How does a small protein hold on to a surface that is mostly acid and amide, with only a few greasy side chains? The site here has glutamates at several points, a short hydrophobic strip between them, and two arginines at one side. A binder has to answer the charges, cover the grease, and avoid placing like charge against like.

The target is a CENP-V/GFA domain-containing protein from Gammaproteobacteria, and the binder is a nanobody, which makes its contacts mainly through three loops, CDR1, CDR2 and CDR3. Structures and outcomes alike are computed: the verdicts reflect how good the interface is predicted to be, and no experiment stands behind them.

Target sequence: MQTTTGTSPGGNCLCGSCLCGAVTVEIQLPQPASAYAPRRCDCDFCTSRNLQYLSDAKGQLQIHSSRPLQRLRQGSAQAEFLACSQCQTIVAVCYREAEICVGAVNASLLKPGSPFAEAVTVQPRLLAADTKTERWKQLWTPLVVEEGE
Starting nanobody: QVQLVESGGGLVQAGGSLRLSCAASRRPSDYAAMAWFRQAPGKEREFVAKIRAFRGRTTYGDSVKGRFTISRDNAEYLVYLQMDSLKPEDTAVYYCAARSRSNTSYSNDGMNYWGQGTQVTVSS

Here is the predicted structure of the unmutated complex.
């Protein structure tokens, strides 16, 4: 089925999971996969794990885990990496502030119908802390996490 | 400060319909979920309906499935409960509730914010 350029808001839904399947992710995007270039952070943590992040502020992101997630912090510790407690796969990075919860999903876990655009390298750790959190609130995807106890 | 204010309650005959509204201080989709609960005199609070932020998915209590519909209007900061085919057993105080996005429970009962309630009375 050929996708048209007139995709409505929330028209594309991509799914994925951690390596062992205990954590699932769904992201609803306003544009097809080819419109998105995943972002790579060049820090050692992200490069050693080949992490690529995808987000759209007009999308929706859901993470569901049957078990409690592990949460890891790096750099300035303002954001958390969400990992499967069983297989250690990093599924997303998230930021929470009061009623705001936004995230960027690990794009390598998603199964798009067409390829993403070529990934780009970014260096967010070079930004001031206030600037980073404001960028995240504007650029990352509204996120709901549901996890077991 | 989160504020949830219910309206639309009243007296209605069995078989009738009523629509409740809940005015929120933020867009309903800014919460992880919004929900309706009810409490009849001498009974525990009962889950009625929930609408989640993600894709607007809805969940209903068994006693109201097929008769009640939860919906939302993000632009007007409203959540509705359309109640059709009302029975005397639906008589209760109805509460609007919301779950914070920082609350990761997926239980229907895991709500952080509650309204003051609106009375619905269904006469036979």
């Amino acid at each position: 089925m050929q996708t048209t350029t007139g995709t409505s808001p929330g028209g594309n839904c991509l799914c994925g999971s951690c390596l062992c399947g205990a954590v699932t992710v769904e992201i609803q995007l306003p544009q097809p996969a080819s419109a998105y270039a995943p972002r790579r952070c060049d820090c050692d943590f992200c490069t050693s794990r080949n992490l690529q992040y995808l987000s759209d502020a007009k999308g929706q992101l859901q993470i569901h885990s049957s078990r409690p997630l592990q949460r890891l912090r790096q750099g300035s510790a303002q954001a958390e990496f969400l990992a499967c407690s069983q297989c250690q796969t990093i599924v997303a990075v998230c930021y929470r502030e009061a009623e705001i919860c936004v995230g960027a999903v690990n794009a390598s876990l998603l199964k798009p119908g067409s390829p993403f655009a070529e990934a780009v390298t970014v260096q967010p750790r070079l930004l001031a802390a206030d600037t980073k959190t404001e960028r995240w609130k504007q650029l990352w995807t509204p996120l709901v996490v549901e996890e077991g106890e | 400060q989160v504020q949830l204010v219910e309206s639309g309650g009243g007296l209605v005959q069995a078989g009738g319909s009523l629509r409740l509204s809940c005015a929120a201080s933020r867009r309903p989709s800014d919460y992880a979920a919004m929900a309706w609960f009810r409490q009849a005199p001498g009974k525990e609070r009962e889950f009625v309906a929930k609408i989640r932020a993600f894709r607007g998915r809805t969940t209903y209590g068994d006693s109201v499935k097929g008769r009640f519909t939860i919906s939302r209007d993000n632009a007007e900061y409203l959540v509705y409960l359309q109640m059709d085919s009302l029975k005397p057993e639906d008589t209760a105080v109805y509460y609007c509730a919301a779950r914070s996005r920082s609350n990761t429970s997926y239980s229907n009962d895991g709500m952080n914010y509650w309204g003051q309630g609106t009375q619905v009375t269904v006469s036979s």

Numbering is sequential along each chain, not an antibody scheme. In the starting model, the binder's Arg55 and Arg57 in CDR2 form salt bridges with the target's Glu26, while Arg52 and Arg99 do the same with Glu146. Binder Phe54 lies over target Glu26 and the strand Gln60, Leu61, Gln62. In CDR3, Ser100 and Tyr113 hydrogen-bond to target Glu99, and the side chain of Arg101 reaches the backbone of target Leu143.

## Round 1: positions 31 and 102

The substitutions are Tyr31→Phe in CDR1 and Ser102→Asp in CDR3. Together they are predicted to weaken binding sharply, so the start remains the best design so far.

Before the change, Tyr31 only grazes target Glu99, and Ser102 makes slight contact with Arg96 and Ala98. Afterwards the model cannot place the binder with confidence. An acid near Arg96 might look attractive on charge alone, so the contacts don't explain this result.

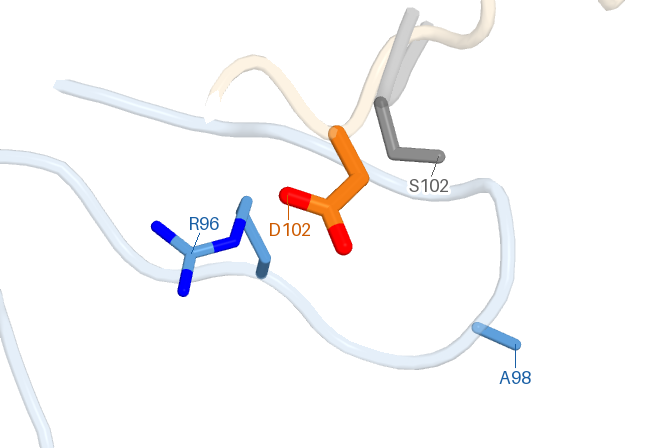
Ser102→Asp near target Arg96 and Ala98, with the old side chain in gray, the new one in orange and the target's residues in blue. These views use one predicted model apiece and draw its polar contacts as dashes; only those that persist from model to model count as bonds in the text.

## Round 2: positions 100 and 106

Now two CDR3 substitutions, Ser100→Asp and Tyr106→Met. The pair is far inferior by the score and is dropped.

Ser100 starts with a hydrogen bond to target Glu99, and Tyr106 rests against His64. With both changed, no reliable placement emerges. One likely contributor is Asp100, which would set a negative charge beside the negative Glu99.

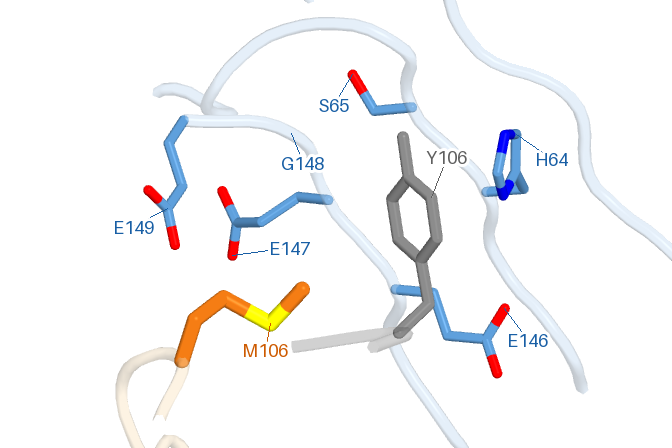
Tyr106→Met, laid onto the earlier design's pose, near target His64, Glu146 and Glu147.

## Round 3: positions 52 and 102

Arg52→Ser in CDR2 comes with Ser102→Ala in CDR3. This pair is superior by the score, a plain gain, and both substitutions carry forward.

The result costs something visible: Arg52 gives up its salt bridge with target Glu146, and Ser52 merely brushes Gln62. At position 102, the alanine now packs against target Arg96, and its backbone hydrogen-bonds to the same residue. Perhaps a small, nonpolar side chain lets the loop sit closer there, though the two substitutions are not separated.

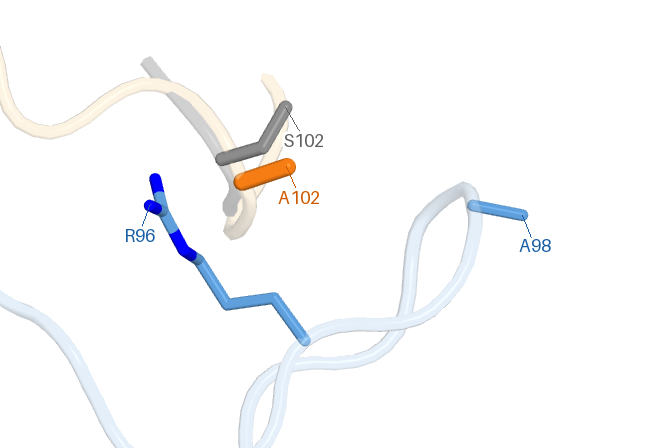
Ser102→Ala beside target Arg96 and Ala98.

## Round 4: positions 101 and 106

The best design so far next receives Arg101→Glu and Tyr106→Ser, both in CDR3. They are expected to hurt badly, and neither is kept.

Arg101 had been hydrogen-bonding through its side chain to the backbone of target Leu143, while Tyr106, in this improved design, packs on Glu147. Both contacts lose their dependable model. A plausible reason is the reversed charge at 101, which brings a negative side chain to a target surface already rich in acids.

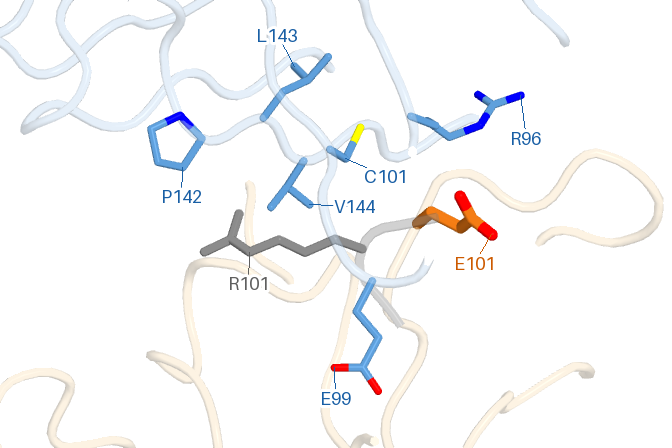
Arg101→Glu among target Glu99, Cys101, Leu143 and Val144.

## Round 5: positions 54, 55, 104 and 105

Four substitutions arrive together: Phe54→Tyr and Arg55→Ser in CDR2, Thr104→Ile and Ser105→Thr in CDR3. Binding is predicted to weaken greatly, and the best design so far stands.

Phe54 covers target Glu26, Gln60, Leu61 and Gln62. Arg55 packs on Cys13 and Gln28, hydrogen-bonds to Gln28 with its side chain, and pairs through its backbone with Gln60. Thr104 has only light contact with Arg71 and Arg96, and Ser105 has none that lasts. The variant has no trustworthy pose. Tyrosine's added hydroxyl may suit the greasy contact with Leu61 poorly, but four changes at once leave the cause open.

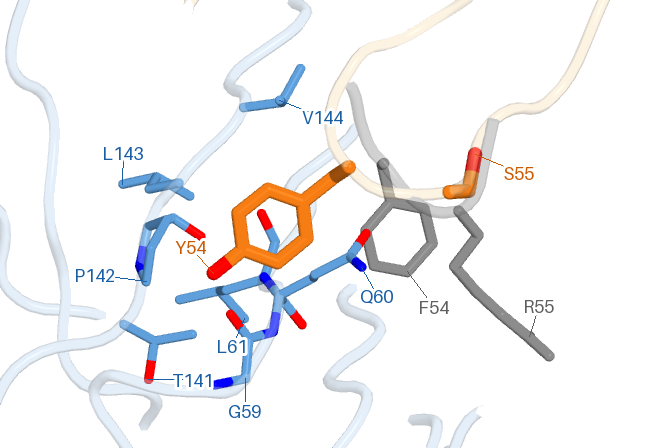
Phe54→Tyr and Arg55→Ser, laid onto the earlier design's pose, near target Gln60, Leu61 and Leu143.

## Round 6: positions 57 and 113

Arg57→Ala in CDR2 is paired with Tyr113→Pro in CDR3. The combination is far inferior by the score and goes no further.

Arg57 holds a salt bridge with target Glu26; Tyr113 both packs on Glu99 and hydrogen-bonds to it. The model no longer settles on a credible interface. Alanine has no charge to offer Glu26, which probably matters, although the loss at 113 could matter as much.

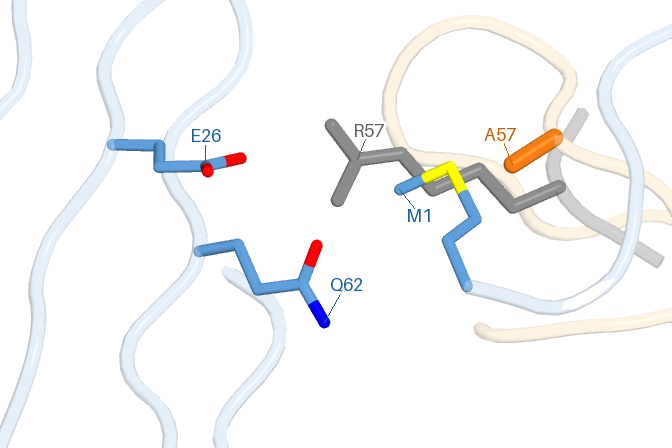
Arg57→Ala near target Met1, Glu26 and Gln62.

## Round 7: positions 55 and 101

Here Arg55→Val in CDR2 joins Arg101→His in CDR3. The pair is expected to hurt, and by a wide margin, so both arginines stay.

Arg55 serves target Cys13, Gln28 and Gln60, as before, and Arg101 still reaches the backbone of Leu143. Neither set of contacts can be read with confidence in the variant. Histidine is shorter than arginine, so it may fail to make the same reach toward Leu143.

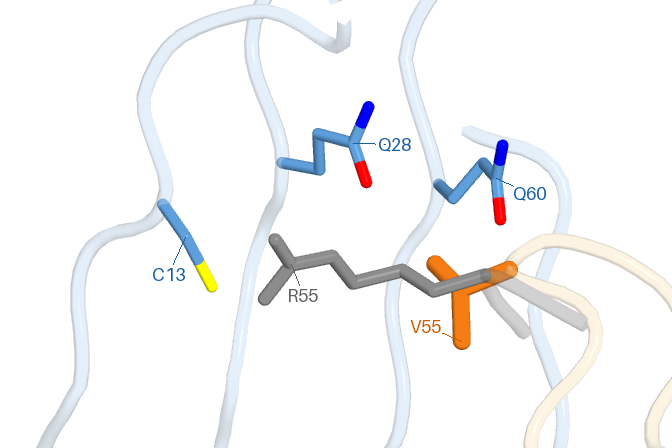
Arg55→Val, laid onto the earlier design's pose, near target Cys13, Gln28 and Gln60.

## Round 8: positions 54 and 104

Phe54→Leu in CDR2 and Thr104→His in CDR3 are tried together. They are predicted to weaken binding by a large amount, and the best design so far is unchanged.

Position 54 is the well-buried partner here, spread over target Glu26, Gln60, Leu61 and Gln62; Thr104 touches Arg71 and Arg96 only lightly. The modelled placement becomes unreliable. Leucine stays greasy but lacks the flat aromatic ring, so it may cover this strand less fully.

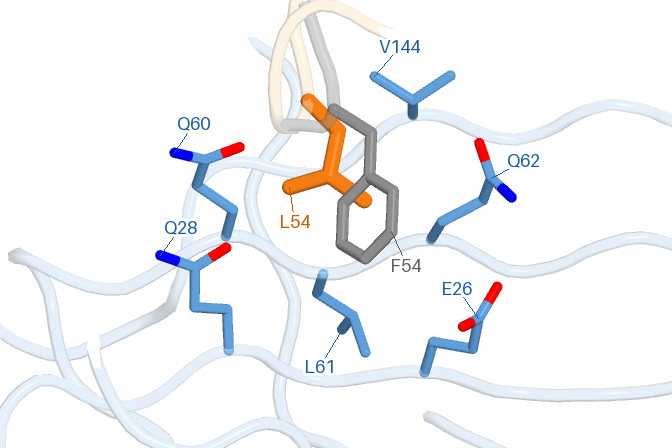
Phe54→Leu, laid onto the earlier design's pose, over target Glu26, Gln60, Leu61 and Gln62.

## Round 9: positions 54, 55, 101 and 104

This round combines Phe54→Tyr and Arg55→Glu in CDR2 with Arg101→Leu and Thr104→Ser in CDR3. The set is far inferior by the score, and all four are set aside.

It touches the Phe54 packing, the Arg55 contacts with target Gln28 and Gln60, and the Arg101 bond to the backbone of Leu143, along with the faint contacts of Thr104. None survives in a pose worth trusting. Glu55 would bring negative charge toward the region of target Glu26, a likely penalty, but not an isolated one.

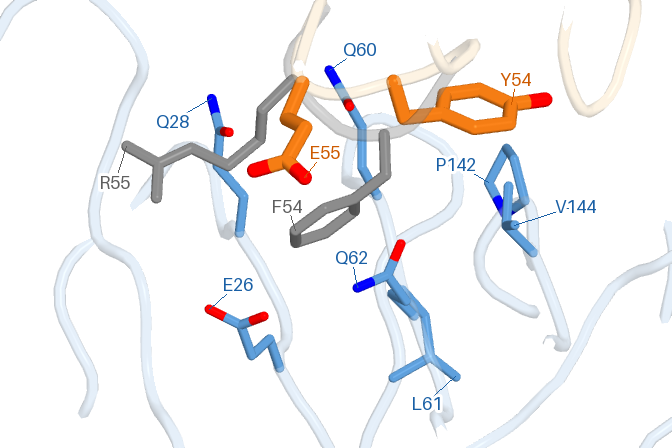
Phe54→Tyr and Arg55→Glu, laid onto the earlier design's pose, near target Glu26, Gln28 and Gln60.

## Round 10: positions 55 and 106

Next come Arg55→Gln in CDR2 and Tyr106→Gly in CDR3. Together they are predicted to strengthen binding, a plain improvement, and this becomes the best design so far.

Gln55 keeps the backbone hydrogen bond to target Gln60 but gives up the side-chain contacts with Cys13 and Gln28. Tyr106 loses its packing on Glu147, and Gly106 has no steady contact in its place. On paper both positions lose something, so the listed contacts don't account for the gain, nor do they say which substitution brings it.

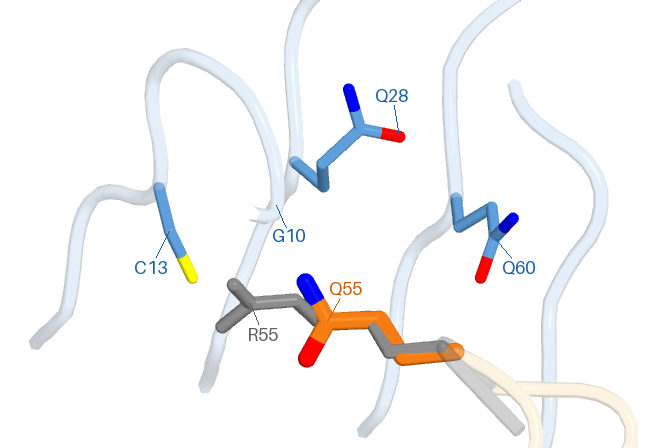
Arg55→Gln near target Cys13, Gln28 and Gln60.

## Round 11: positions 52, 53, 54 and 113

The substitutions are Ser52→Gly, Ala53→Val and Phe54→Trp in CDR2, plus Tyr113→Val in CDR3. As a group they are expected to hurt severely, and none is retained.

Ser52 and Ala53 sit lightly near target Val144, with Phe54 on its usual strand and Tyr113 against Glu99. The new version yields no dependable pose. Valine's side chain cannot hydrogen-bond to Glu99 as tyrosine's does, which is one reasonable suspect among four.

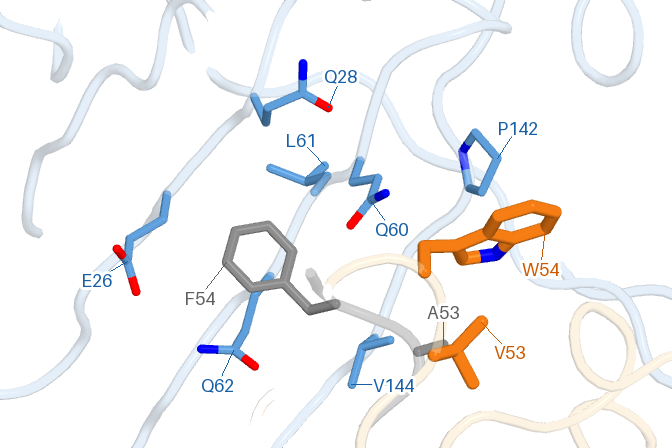
Phe54→Trp and Ala53→Val, laid onto the earlier design's pose, near target Gln60, Leu61 and Val144.

## Round 12: positions 26 and 54

Arg26→Phe in CDR1 meets Phe54→Ile in CDR2. The pair is far inferior by the score, and the previous design holds its place.

This time the contacts can be read. Phe26 loses the packing Arg26 had on target Glu99, and Ile54 still covers Glu26, Gln60 and Gln62 but no longer Leu61. The whole pose shifts: binder Arg101 picks up contacts with Gln60, Pro142 and Val144, while Gln55 drops its backbone bond to Gln60. Losing a positive side chain opposite Glu99 may weigh more than those gains.

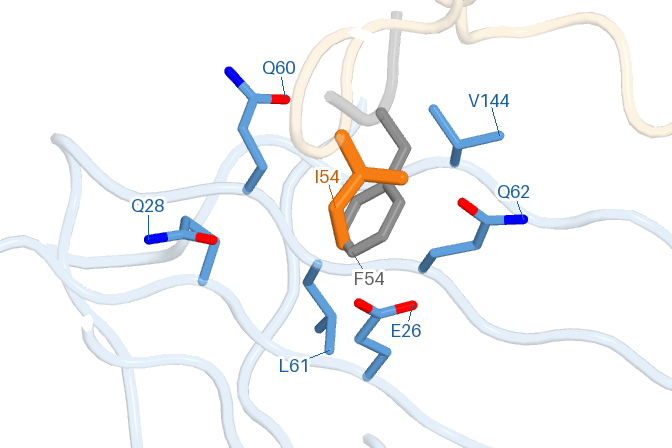
Phe54→Ile over target Glu26, Gln60, Leu61 and Gln62.

## Round 13: positions 26, 57, 102 and 104

Four more: Arg26→Phe in CDR1, Arg57→Tyr in CDR2, and Ala102→Pro with Thr104→Ser in CDR3. Binding is predicted to weaken drastically, so nothing carries over.

Arg26 and Arg57 face target Glu99 and Glu26. Ala102 packs on Arg96 and Glu99 and bonds to Arg96 through its backbone; Thr104 now hydrogen-bonds to Arg96 as well. The variant's interface cannot be modelled convincingly. Removing two positive charges from opposite two glutamates is a likely part of the trouble.

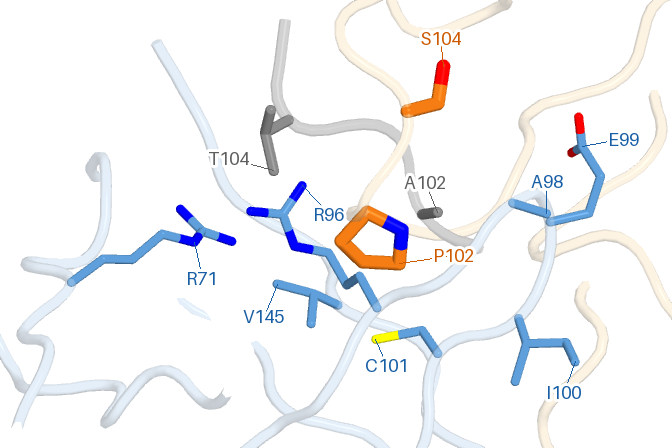
Ala102→Pro and Thr104→Ser, laid onto the earlier design's pose, near target Arg71, Arg96 and Glu99.

## Round 14: positions 102 and 104

Two neighbors in CDR3 change, Ala102→Ser and Thr104→Glu. The result is expected to be much worse, and both are rejected.

Ala102 and Thr104 each contact target Arg96 beforehand, and afterwards there is no firm pose to compare. A glutamate facing an arginine sounds favorable, so the contacts leave this drop unexplained.

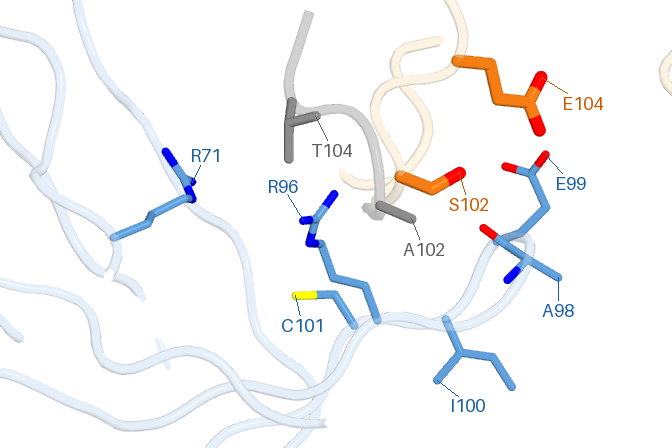
Thr104→Glu and Ala102→Ser, laid onto the earlier design's pose, near target Arg71, Arg96 and Glu99.

## Round 15: positions 28, 31, 55 and 110

The set is Pro28→Val and Tyr31→Phe in CDR1, Gln55→Arg in CDR2, and Gly110→Ala in CDR3. It is superior by the score, a plain gain, and all four enter the best design so far.

Positions 28, 31 and 110 have no steady target contact before or after. Arg55, however, regains its packing on target Cys13 and Gln28 and its side-chain hydrogen bond to Gln28, and keeps the backbone bond to Gln60. Arginine's longer, charged side chain plausibly helps, but the silent positions may contribute too.

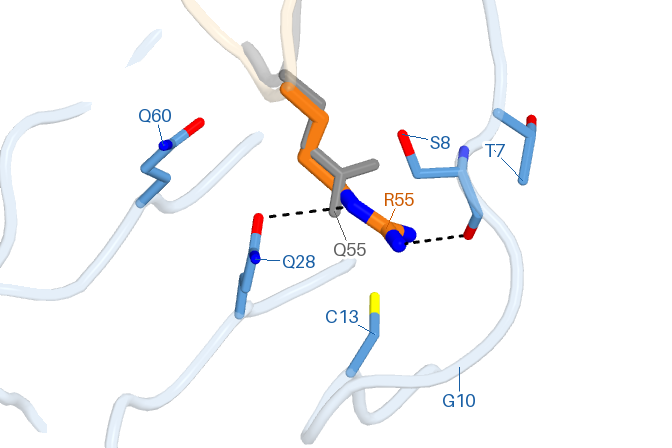
Gln55→Arg near target Cys13, Gln28 and Gln60.

## Round 16: positions 51 and 58

Both substitutions are conservative and lie in CDR2: Ile51→Val and Thr58→Ser. The score barely moves, with no predicted benefit, so the best design so far keeps Ile51 and Thr58.

Position 51 has no steady contact either way. Thr58 grazes target Gly6, and the smaller Ser58 loses even that. Elsewhere, binder Arg26 no longer packs on Glu99. These are small losses at the edge, in keeping with a flat result.

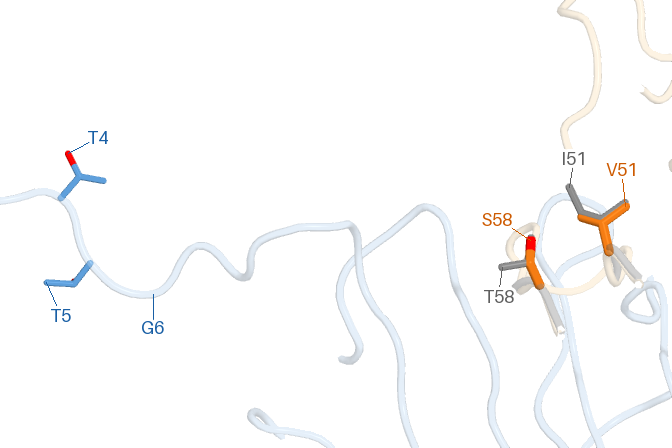
Thr58→Ser and Ile51→Val near target Thr4, Thr5 and Gly6.

## The overall best design

The design from round 15 is the overall best, and by the score it is far superior to the start. It differs by Pro28→Val, Tyr31→Phe, Arg52→Ser, Ser102→Ala, Tyr106→Gly and Gly110→Ala; position 55 is arginine again.

Final nanobody: QVQLVESGGGLVQAGGSLRLSCAASRRVSDFAAMAWFRQAPGKEREFVAKISAFRGRTTYGDSVKGRFTISRDNAEYLVYLQMDSLKPEDTAVYYCAARSRANTSGSNDAMNYWGQGTQVTVSS

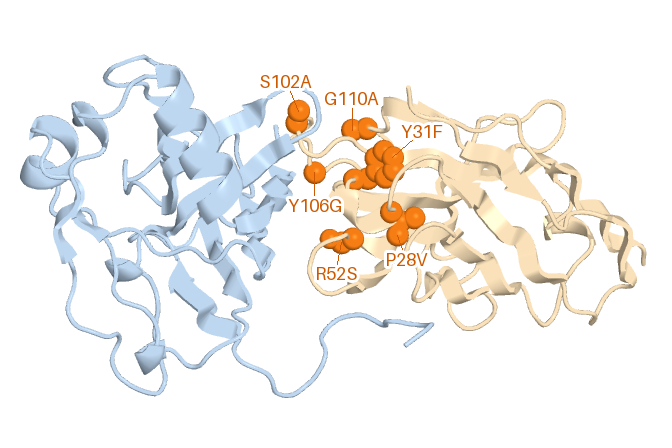
The whole final complex, with the target in pale blue, the binder in pale orange and the side chains that differ from the start as orange spheres.

## What this target wants from a binder

The predictions favor positive side chains opposite the glutamates. In the final model, Arg57 pairs with target Glu26, Arg26 with Glu99, and Lys50 and Arg99 with Glu146. Replacements at 26 and 57 all sit in losing sets; 50 and 99 are never tested. Not every arginine is needed, since Arg52 goes in a set that improves.

They favor phenylalanine at 54, over Glu26 and the Gln60 to Gln62 strand. Tyrosine, leucine, tryptophan and isoleucine all fall short there, though always in company. Arg101, reaching the backbone of Leu143, fares better than glutamate, histidine or leucine, with the same caution.

Around Glu99, Ser100 and Tyr113 supply hydrogen bonds, and an added acid is best avoided. Near Arg96, small Ala102 appears in the better designs, while aspartate and proline do not. Thr104 outlasts every replacement tried. Glycine suits 106 better than methionine or serine seem to, and its backbone pairs with Glu147 in the final model.

Position 55 is less settled: arginine makes the fuller contacts, yet glutamine also appears in a set that improves. Every round changes at least two residues, so these are leanings, and single substitutions would be the way to test them.